Client: How does this starting nanobody sit on its target, a DUF5606 domain-containing protein from Bacteroidota?

Target: MTLAEIATIAGKGGLFKVVAPTKSGVILESLDESKTKLVATSNHRLSLLNEISIYTTTKEGTVALNDVLKKMHADFGNDLGVDGSADASELKSFMKAILPEYDEDRVYVSDIKKLVKWYELILKNAPEILTAAAAE

Starting nanobody: ELQLVESGGGLVQAGGSLTVSCAASGFTLNDYRMHWSRQAPGKERELVATIDDDGDIEYADTVKGRFTISRDNAKNTLYLQMNSLKPEDTAMYYCARRDPFGYDDEYWGQGTQVTVSG

Computed backbone of the complex, before any changes:
């Protein structure tokens, strides 16, 4: 499984595994313990995680979310040292450690929280995505 | 035709309270990251409070403990409850919609003025 198979849906918390297409949409499964199925249609705002990038101050302007998630795993493994209850200063310090070139004016603390929450969901439910040798 | 229309601003005494509202049209407010920002005369616009599409809330340190962001899905309306107001809270208050990680998709209202007299 790769990030090309993981999606987010606007207004719904968490992450979803892309299971299969249908004539009217796409079958998704929640990336959590419940494994709830739903069909995403044109009424849903769906985004694939492999298409998400994080703003930087470099010439390229962005870094792929996939690369950031893999670096988080390489550097911290199962313990990031922050979670959803961490304050803004702690979250910004964490982000600076992972991606020192991140655009501090465009990347909000709420984005960093979402990055941390997504990492924890992937680590728990699909850890092979975070290990390049295992996720191939 | 996306629209964000702020209201409820006004003049208030220091130590007082005020709630400003942002009515959204053309989209479902609960599906997006929403935020309040403010701009005092001659100053840069600053982020005040955010509420993510999953309900996660953040506040700027300068307002933490005094301001509360909330939303009412039935009315498609975002709120900012401001308590213990100080003269330095005087600003034009804007609501905005933003996609996660994406600044190119920001949409802003026209603003509502809040003036705190000391």
């Amino acid at each position: 499984m790769t990030l090309a198979e993981i999606a987010t849906i606007a207004g719904k918390g968490g992450l979803f595994k892309v299971v299969a297409p249908t004539k009217s949409g796409v079958i998704l499964e929640s990336l959590d313990e419940s494994k709830t199925k739903l069909v995403a249609t044109s009424n849903h705002r769906l985004s694939l995680l492999n298409e998400i990038s994080i703003y930087t101050t470099t010439k390229e302007g962005t870094v792929a979310l996939n690369d950031v998630l893999k670096k988080m795993h390489a550097d911290f493994g199962n313990d990031l040292g922050v979670d959803g209850s961490a304050d803004a200063s702690e979250l910004k310090s964490f982000m600076k450690a992972i991606l020192p070139e991140y655009d501090e004016d465009r990347v909000y603390v709420s984005d960093i929280k979402k990055l941390v929450k997504w990492y924890e969901l992937i680590l728990k439910n699909a850890p092979e995505i975070l290990t390049a040798a295992a996720a191939e | 035709e996306l629209q964000l229309v702020e209201s409820g601003g006004g003049l208030v005494q220091a130590g007082g309270s005020l709630t400003v509202s942002c009515a959204a049209s053309g989209f479902t407010l609960n599906d997006y990251r929403m935020h309040w920002s403010r701009q005092a005369p001659g100053k840069e616009r600053e982020l005040v409070a955010t509420i993510d599409d999953d309900g996660d809330i953040e506040y700027a340190d300068t307002v933490k403990g005094r301001f509360t962001i909330s939303r009412d899905n039935a009315k498609n309306t975002l709120y900012l409850q401001m308590n213990s107001l100080k003269p330095e809270d005087t600003a034009m208050y804007y609501c905005a919609r933003r996609d996660p990680f994406g600044y190119d998709d920001e949409y802003w209202g026209q603003g509502t003025q809040v003036t705190v007299s000391g």

Consultant: All structures and outcomes here are model predictions, untested by experiment. Numbering is sequential along each chain, not by an antibody scheme.

In the binder's CDR3 loop, Phe101 nestles among target Ile52, Ile54, Leu115 and Trp118, while Asp99 pairs with target Arg45. Acidic CDR2 residues face target Lys113, Lys114 and Lys117. Binder Arg33 bonds to target Ser110 and Asp111, and binder His35, Leu47 and Arg98 rest against target Tyr108.

Client: Trial 1 makes Asp99Glu and Phe101Met in the binder, changing that Arg45 partner and the nestled ring. What happens?

Consultant: The modelled interface deteriorates, so the starting design stays. No reliable pose emerges, which leaves no contacts to explain why.

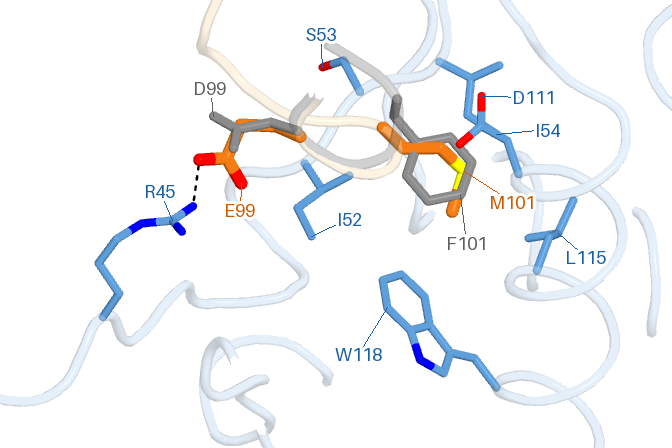
Phe101Met and Asp99Glu near target Arg45, Ile52 and Trp118, with old side chains gray, new ones orange and target residues blue. Throughout, dashed lines are the polar contacts of just the one model drawn; a bond that most other predictions lack is treated as absent in the text.

Client: Trial 2 combines Asp53Pro and Asp104Ile. Binder Asp53 bonds to the target's Gly11 backbone and Lys114, while Asp104 grazes target Tyr55.

Consultant: Predicted affinity decreases sharply, and both are dropped. The pose is too uncertain to read, though proline could not supply aspartate's charge or side-chain hydrogen bond.

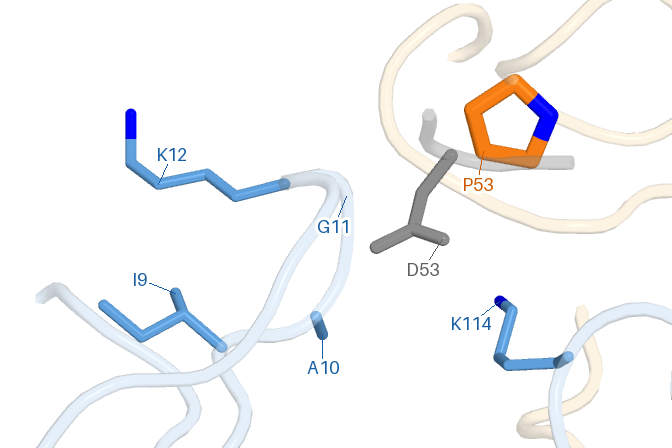
Asp53Pro beside target Ala10, Gly11 and Lys114.

Client: What about trial 3, Asp54Glu with Tyr103Arg? Asp54 forms a salt bridge with target Lys117, and Tyr103 only brushes target Tyr55.

Consultant: The modelled interface improves greatly, making this the best design so far. Glu54 lies against target Gly11 and pairs with target Lys114. Arg103 hydrogen-bonds to target Ser47, despite the like charge of target Arg45 nearby. Binder Asp31 also gains contact with Arg45, although two other CDR2 salt bridges go. The benefit may come from this broader resettling, and neither mutation can take sole credit.

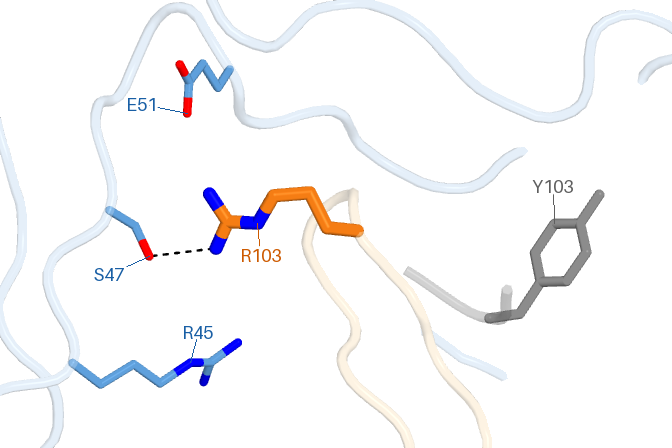
Tyr103Arg near target Arg45, Ser47 and Glu51, with the old binder laid onto the new pose.

Client: Trial 4 adds Asp99Gly and Gly102Arg to that design. Asp99 still pairs with target Arg45, and Gly102 shares a backbone hydrogen bond with target Ser53.

Consultant: This is expected to be a weaker binder and is set aside. Arg102 keeps the backbone bond and reaches target Tyr55 and Thr62, but Gly99 has no salt bridge. That loss may outweigh the added packing.

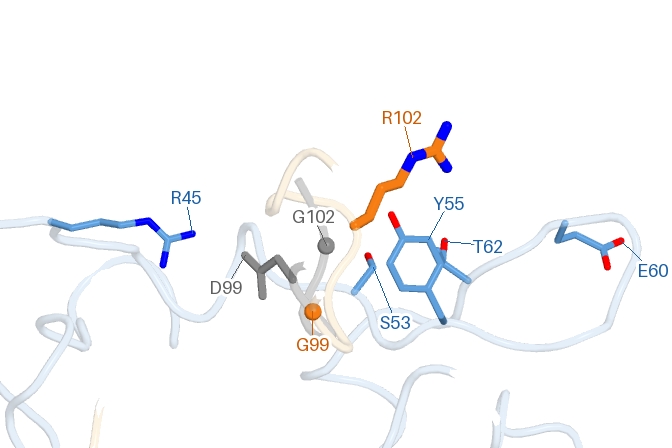
Gly102Arg and Asp99Gly with target Arg45, Ser53, Tyr55 and Thr62.

Client: Trial 5 tries Asp53Gln and Pro100Arg. Asp53 touches target Ala10 and Gly11 and pairs with Lys114; Pro100 leans on target Asp111.

Consultant: The modelled interaction gets much weaker, so neither is kept. Gln53 still contacts target Ala10 and Gly11 but lacks the salt bridge. Arg100 reaches target Trp118 while bringing positive charge close to target Lys114. Both changes probably make that lysine's surroundings less favorable.

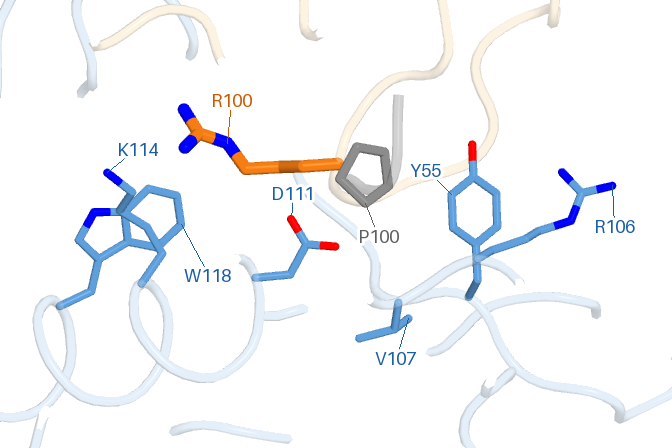
Pro100Arg near target Asp111, Lys114 and Trp118.

Client: In trial 6, the mutations are Leu47Trp and Arg103His. Framework Leu47 rests on target Tyr108, and Arg103 bonds to target Ser47.

Consultant: The modelled interface deteriorates markedly, and the trial 3 design stands. Trp47 finds no stable contact, His103 only skims target Ser47 and Glu51, and binder Thr50 loses its packing on target Tyr108. Tryptophan may be too bulky and histidine too short, but their effects are not separated.

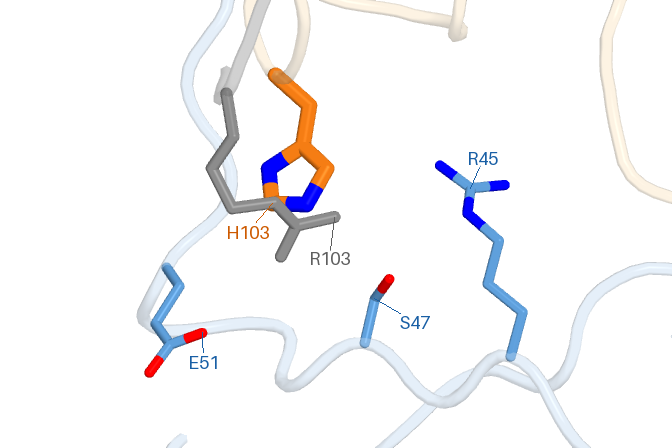
Arg103His beside target Arg45, Ser47 and Glu51.

Client: How does trial 7 fare, with Arg98Asn and Gly102Ala? Arg98 bonds to the backbone of target Asp105 and sits near target Arg106. Gly102 has its backbone bond to target Ser53.

Consultant: Predicted affinity increases, and both mutations carry forward. Asn98 packs against target Tyr108 and hydrogen-bonds to it. Ala102 preserves the backbone bond while touching target Ser53, Ile54 and Tyr55. Relief of arginine-to-arginine repulsion and a methyl group filling a small space are both plausible contributors.

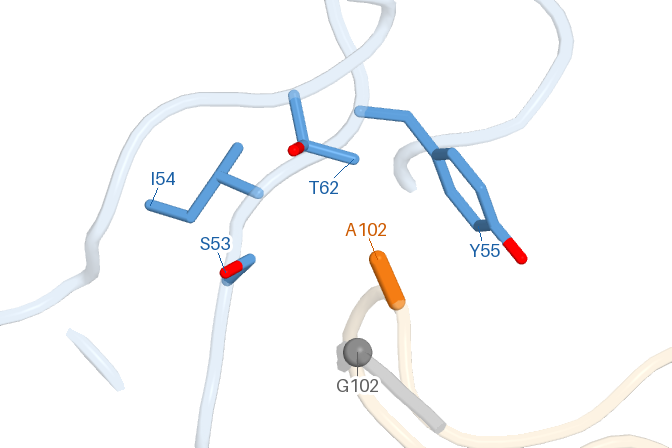
Gly102Ala alongside target Ser53, Ile54 and Tyr55.

Client: Trial 8 makes Glu54Asp and Phe101Ile. Glu54 touches target Lys12 and Gly13 and pairs with Lys114. Phe101 contacts target Ile52, Ile54, Asp111, Lys114, Leu115 and Trp118.

Consultant: The modelled interaction gets weaker, so the trial 7 design stays. Asp54 keeps the salt bridge but loses the loop contacts. Ile101 no longer reaches target Ile54, Lys114 or Leu115. Each keeps its general chemistry, suggesting that reach and shape matter too.

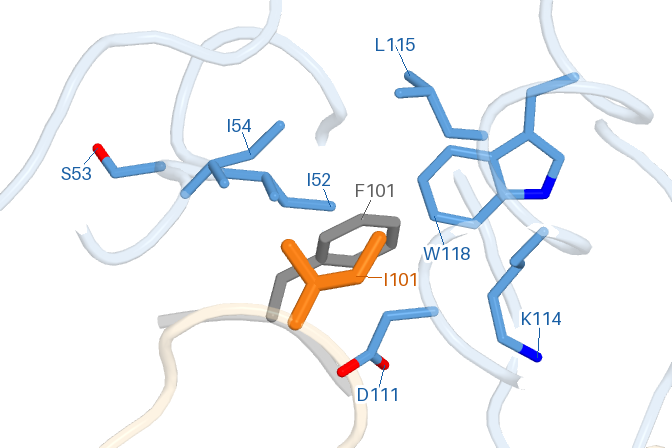
Phe101Ile among target Ile52, Ile54, Leu115 and Trp118.

Client: Trial 9 pairs Asn30Pro with Phe101Ser. Asn30 hardly meets target Gly11, while Phe101 fills that largely hydrophobic pocket.

Consultant: A much weaker binder is expected, and the pair is discarded. Pro30 remains peripheral, and Ser101 merely grazes target Ile52. Binder Asp52 and Glu54 also lose their salt bridges to target Lys114. A small polar side chain probably leaves the pocket empty and loosens neighboring contacts.

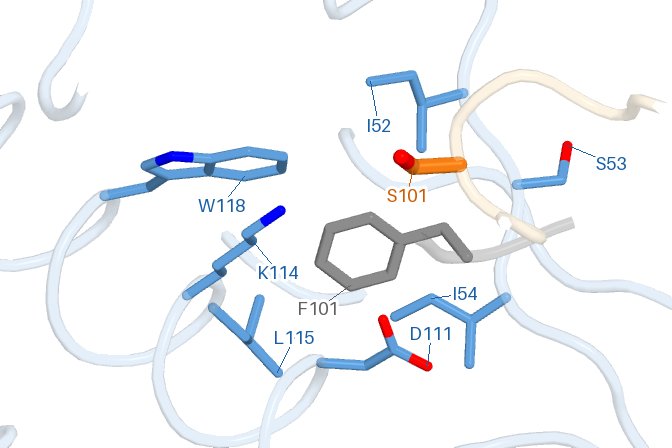
Phe101Ser with target Ile52, Asp111, Lys114 and Trp118.

Client: Trial 10 brings Asp31Gln and Pro100Asp. Asp31 touches target Ala10 and Arg45, bonding to the latter through its own backbone. Pro100 now lies against target Lys114.

Consultant: The modelled interface improves, and this becomes the best design so far. Gln31 keeps those contacts and adds a hydrogen bond to the backbone of target Asn43. Asp100 forms a salt bridge with target Lys114. Either gain might offset binder His35 losing contact with target Tyr108. A preference for acid at position 100 would also fit the earlier arginine result.

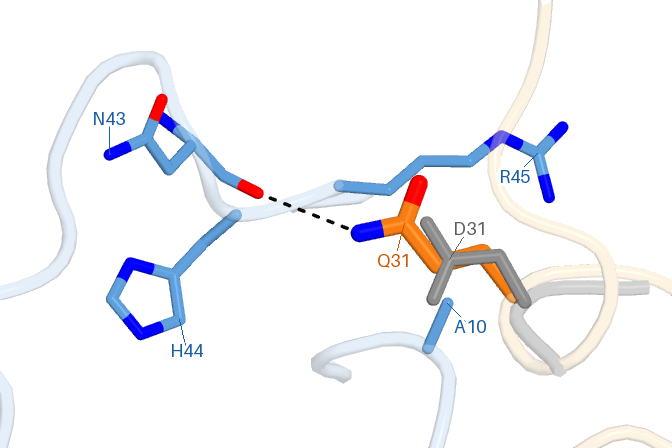
Asp31Gln near target Ala10, Asn43 and Arg45.

Client: What follows from Asn98Ser and Phe101Gly in trial 11? Asn98 holds target Tyr108. Phe101 occupies its pocket, with its backbone bonded to target Asp111.

Consultant: Predicted affinity decreases, and neither is adopted. Ser98 scarcely reaches Tyr108, and Gly101 loses both the pocket packing and the backbone bond. Binder Glu58 finds new hydrogen bonds but gives up its salt bridge to target Lys113, so the rearrangement apparently does not compensate.

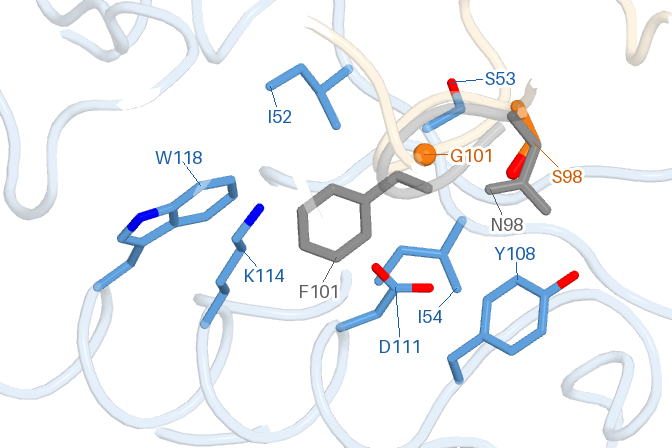
Phe101Gly and Asn98Ser with target Ile52, Tyr108, Asp111 and Trp118.

Client: Trial 12 combines Phe101Gly with Glu106Pro. The ring starts in the same pocket, and Glu106 has only a glancing contact with target Tyr108.

Consultant: The modelled interface deteriorates severely, leaving the trial 10 design in place. Neither new residue holds a steady target contact. Losing the ring is the likelier cause, though proline may also strain the loop.

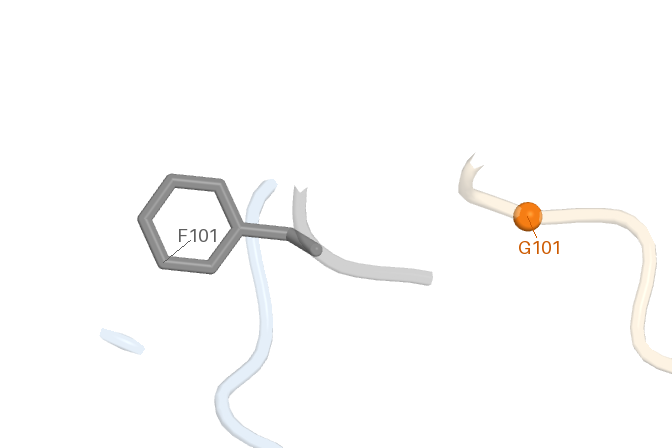
Phe101Gly with the old binder laid onto the new pose and no target residue close enough to draw.

Client: Trial 13 puts Phe101Gly with Asp105Glu. Unlike the pocket-filling Phe101, binder Asp105 has no lasting target contact.

Consultant: Predicted affinity decreases steeply, so these are dropped too. Gly101 just brushes target Tyr55, and Glu105 remains unengaged. Because the second mutation is conservative and lacks contacts, this points most directly to the ring's importance.

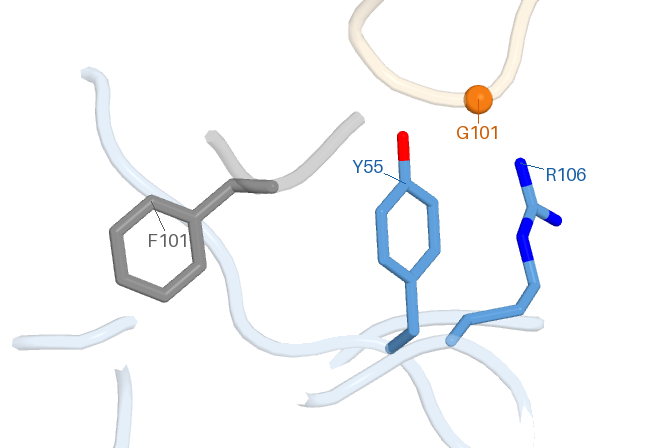
Phe101Gly near target Tyr55 and Arg106, with the old binder superimposed on the new pose.

Client: And trial 14, Thr50Phe plus Ala102Leu? Thr50 touches target Tyr108. Ala102 lies along target Ser53 to Tyr55, backbone-bonded to Ser53.

Consultant: The modelled interaction gets far weaker, and the best design so far is unchanged. Phe50 touches target Tyr108 and Ser110, but binder Arg33 and Asp52 lose their Ser110 contacts. Leu102 packs against target Ile52 and trades the Ser53 backbone bond for one to target Tyr55. The added bulk probably shifts the loop along that strand, though either mutation could be responsible.

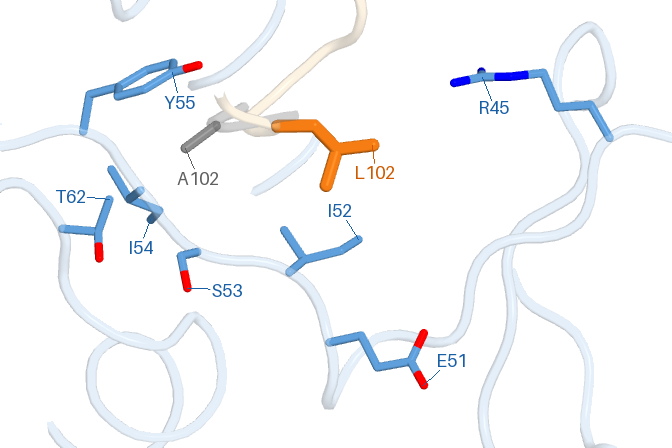
Ala102Leu beside target Ile52, Ser53 and Tyr55.

Client: Trial 15 makes Phe101Gly and Arg103Met. Phe101 sits in its pocket, while Arg103 bonds to target Ser47 and touches target Ile52.

Consultant: This is expected to be a far weaker binder and is not retained. Neither replacement keeps a stable contact, and some CDR2 packing disappears too. Removing two neighboring footholds plausibly releases this part of CDR3.

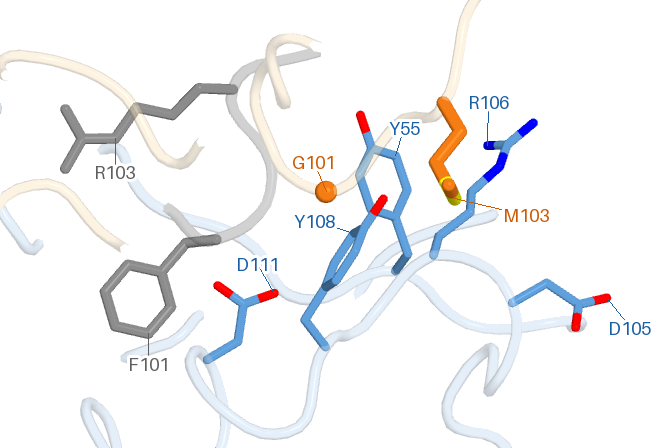
Phe101Gly and Arg103Met with target Tyr55, Arg106 and Tyr108, the old binder overlaid on the new pose.

Client: Which design is best overall?

Consultant: The trial 10 design, carrying Asp31Gln, Asp54Glu, Arg98Asn, Pro100Asp, Gly102Ala and Tyr103Arg. Its interface is predicted with confidence, and it is expected to be a much stronger binder than the start.

Its sequence: ELQLVESGGGLVQAGGSLTVSCAASGFTLNQYRMHWSRQAPGKERELVATIDDEGDIEYADTVKGRFTISRDNAKNTLYLQMNSLKPEDTAMYYCARNDDFARDDEYWGQGTQVTVSG

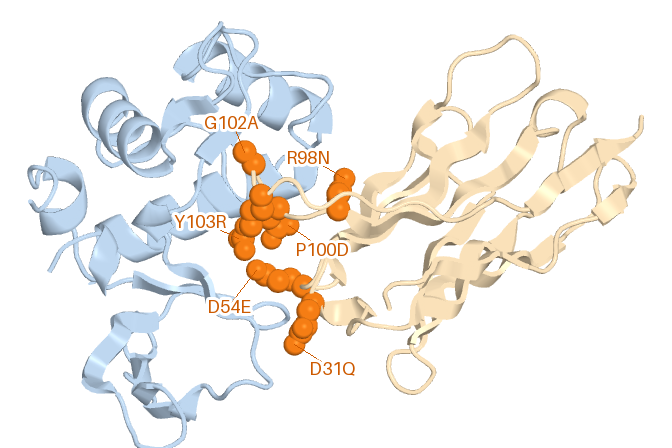
The whole final complex, with the target pale blue, the binder pale orange and side chains that differ from the start as orange spheres.

Client: So what does this target want from a binder?

Consultant: Mutations came in pairs, so individual preferences are inferred. The predictions most consistently favor phenylalanine at binder position 101, against target Ile52, Ile54 and Trp118. Beside it, they favor a small alanine at 102 that preserves the backbone bond to target Ser53, and a long hydrogen-bond donor, arginine, at 103 to reach target Ser47.

Around that core, they favor acids facing the target's positive charges: binder Asp53, Glu54 and Asp100 near Lys114, binder Asp56 and Glu58 at Lys113, and binder Asp99 at Arg45. Neutral amides suit binder positions 31 and 98, bonding to target Asn43 and Tyr108. Binder Leu47 and Thr50 also support that tyrosine, while Arg33 holds target Ser110 and Asp111.

The predictions argue against replacing the ring at 101, adding bulk at 47, 50 or 102, removing the acids at 53 or 99, and placing positive charge beside target Lys114.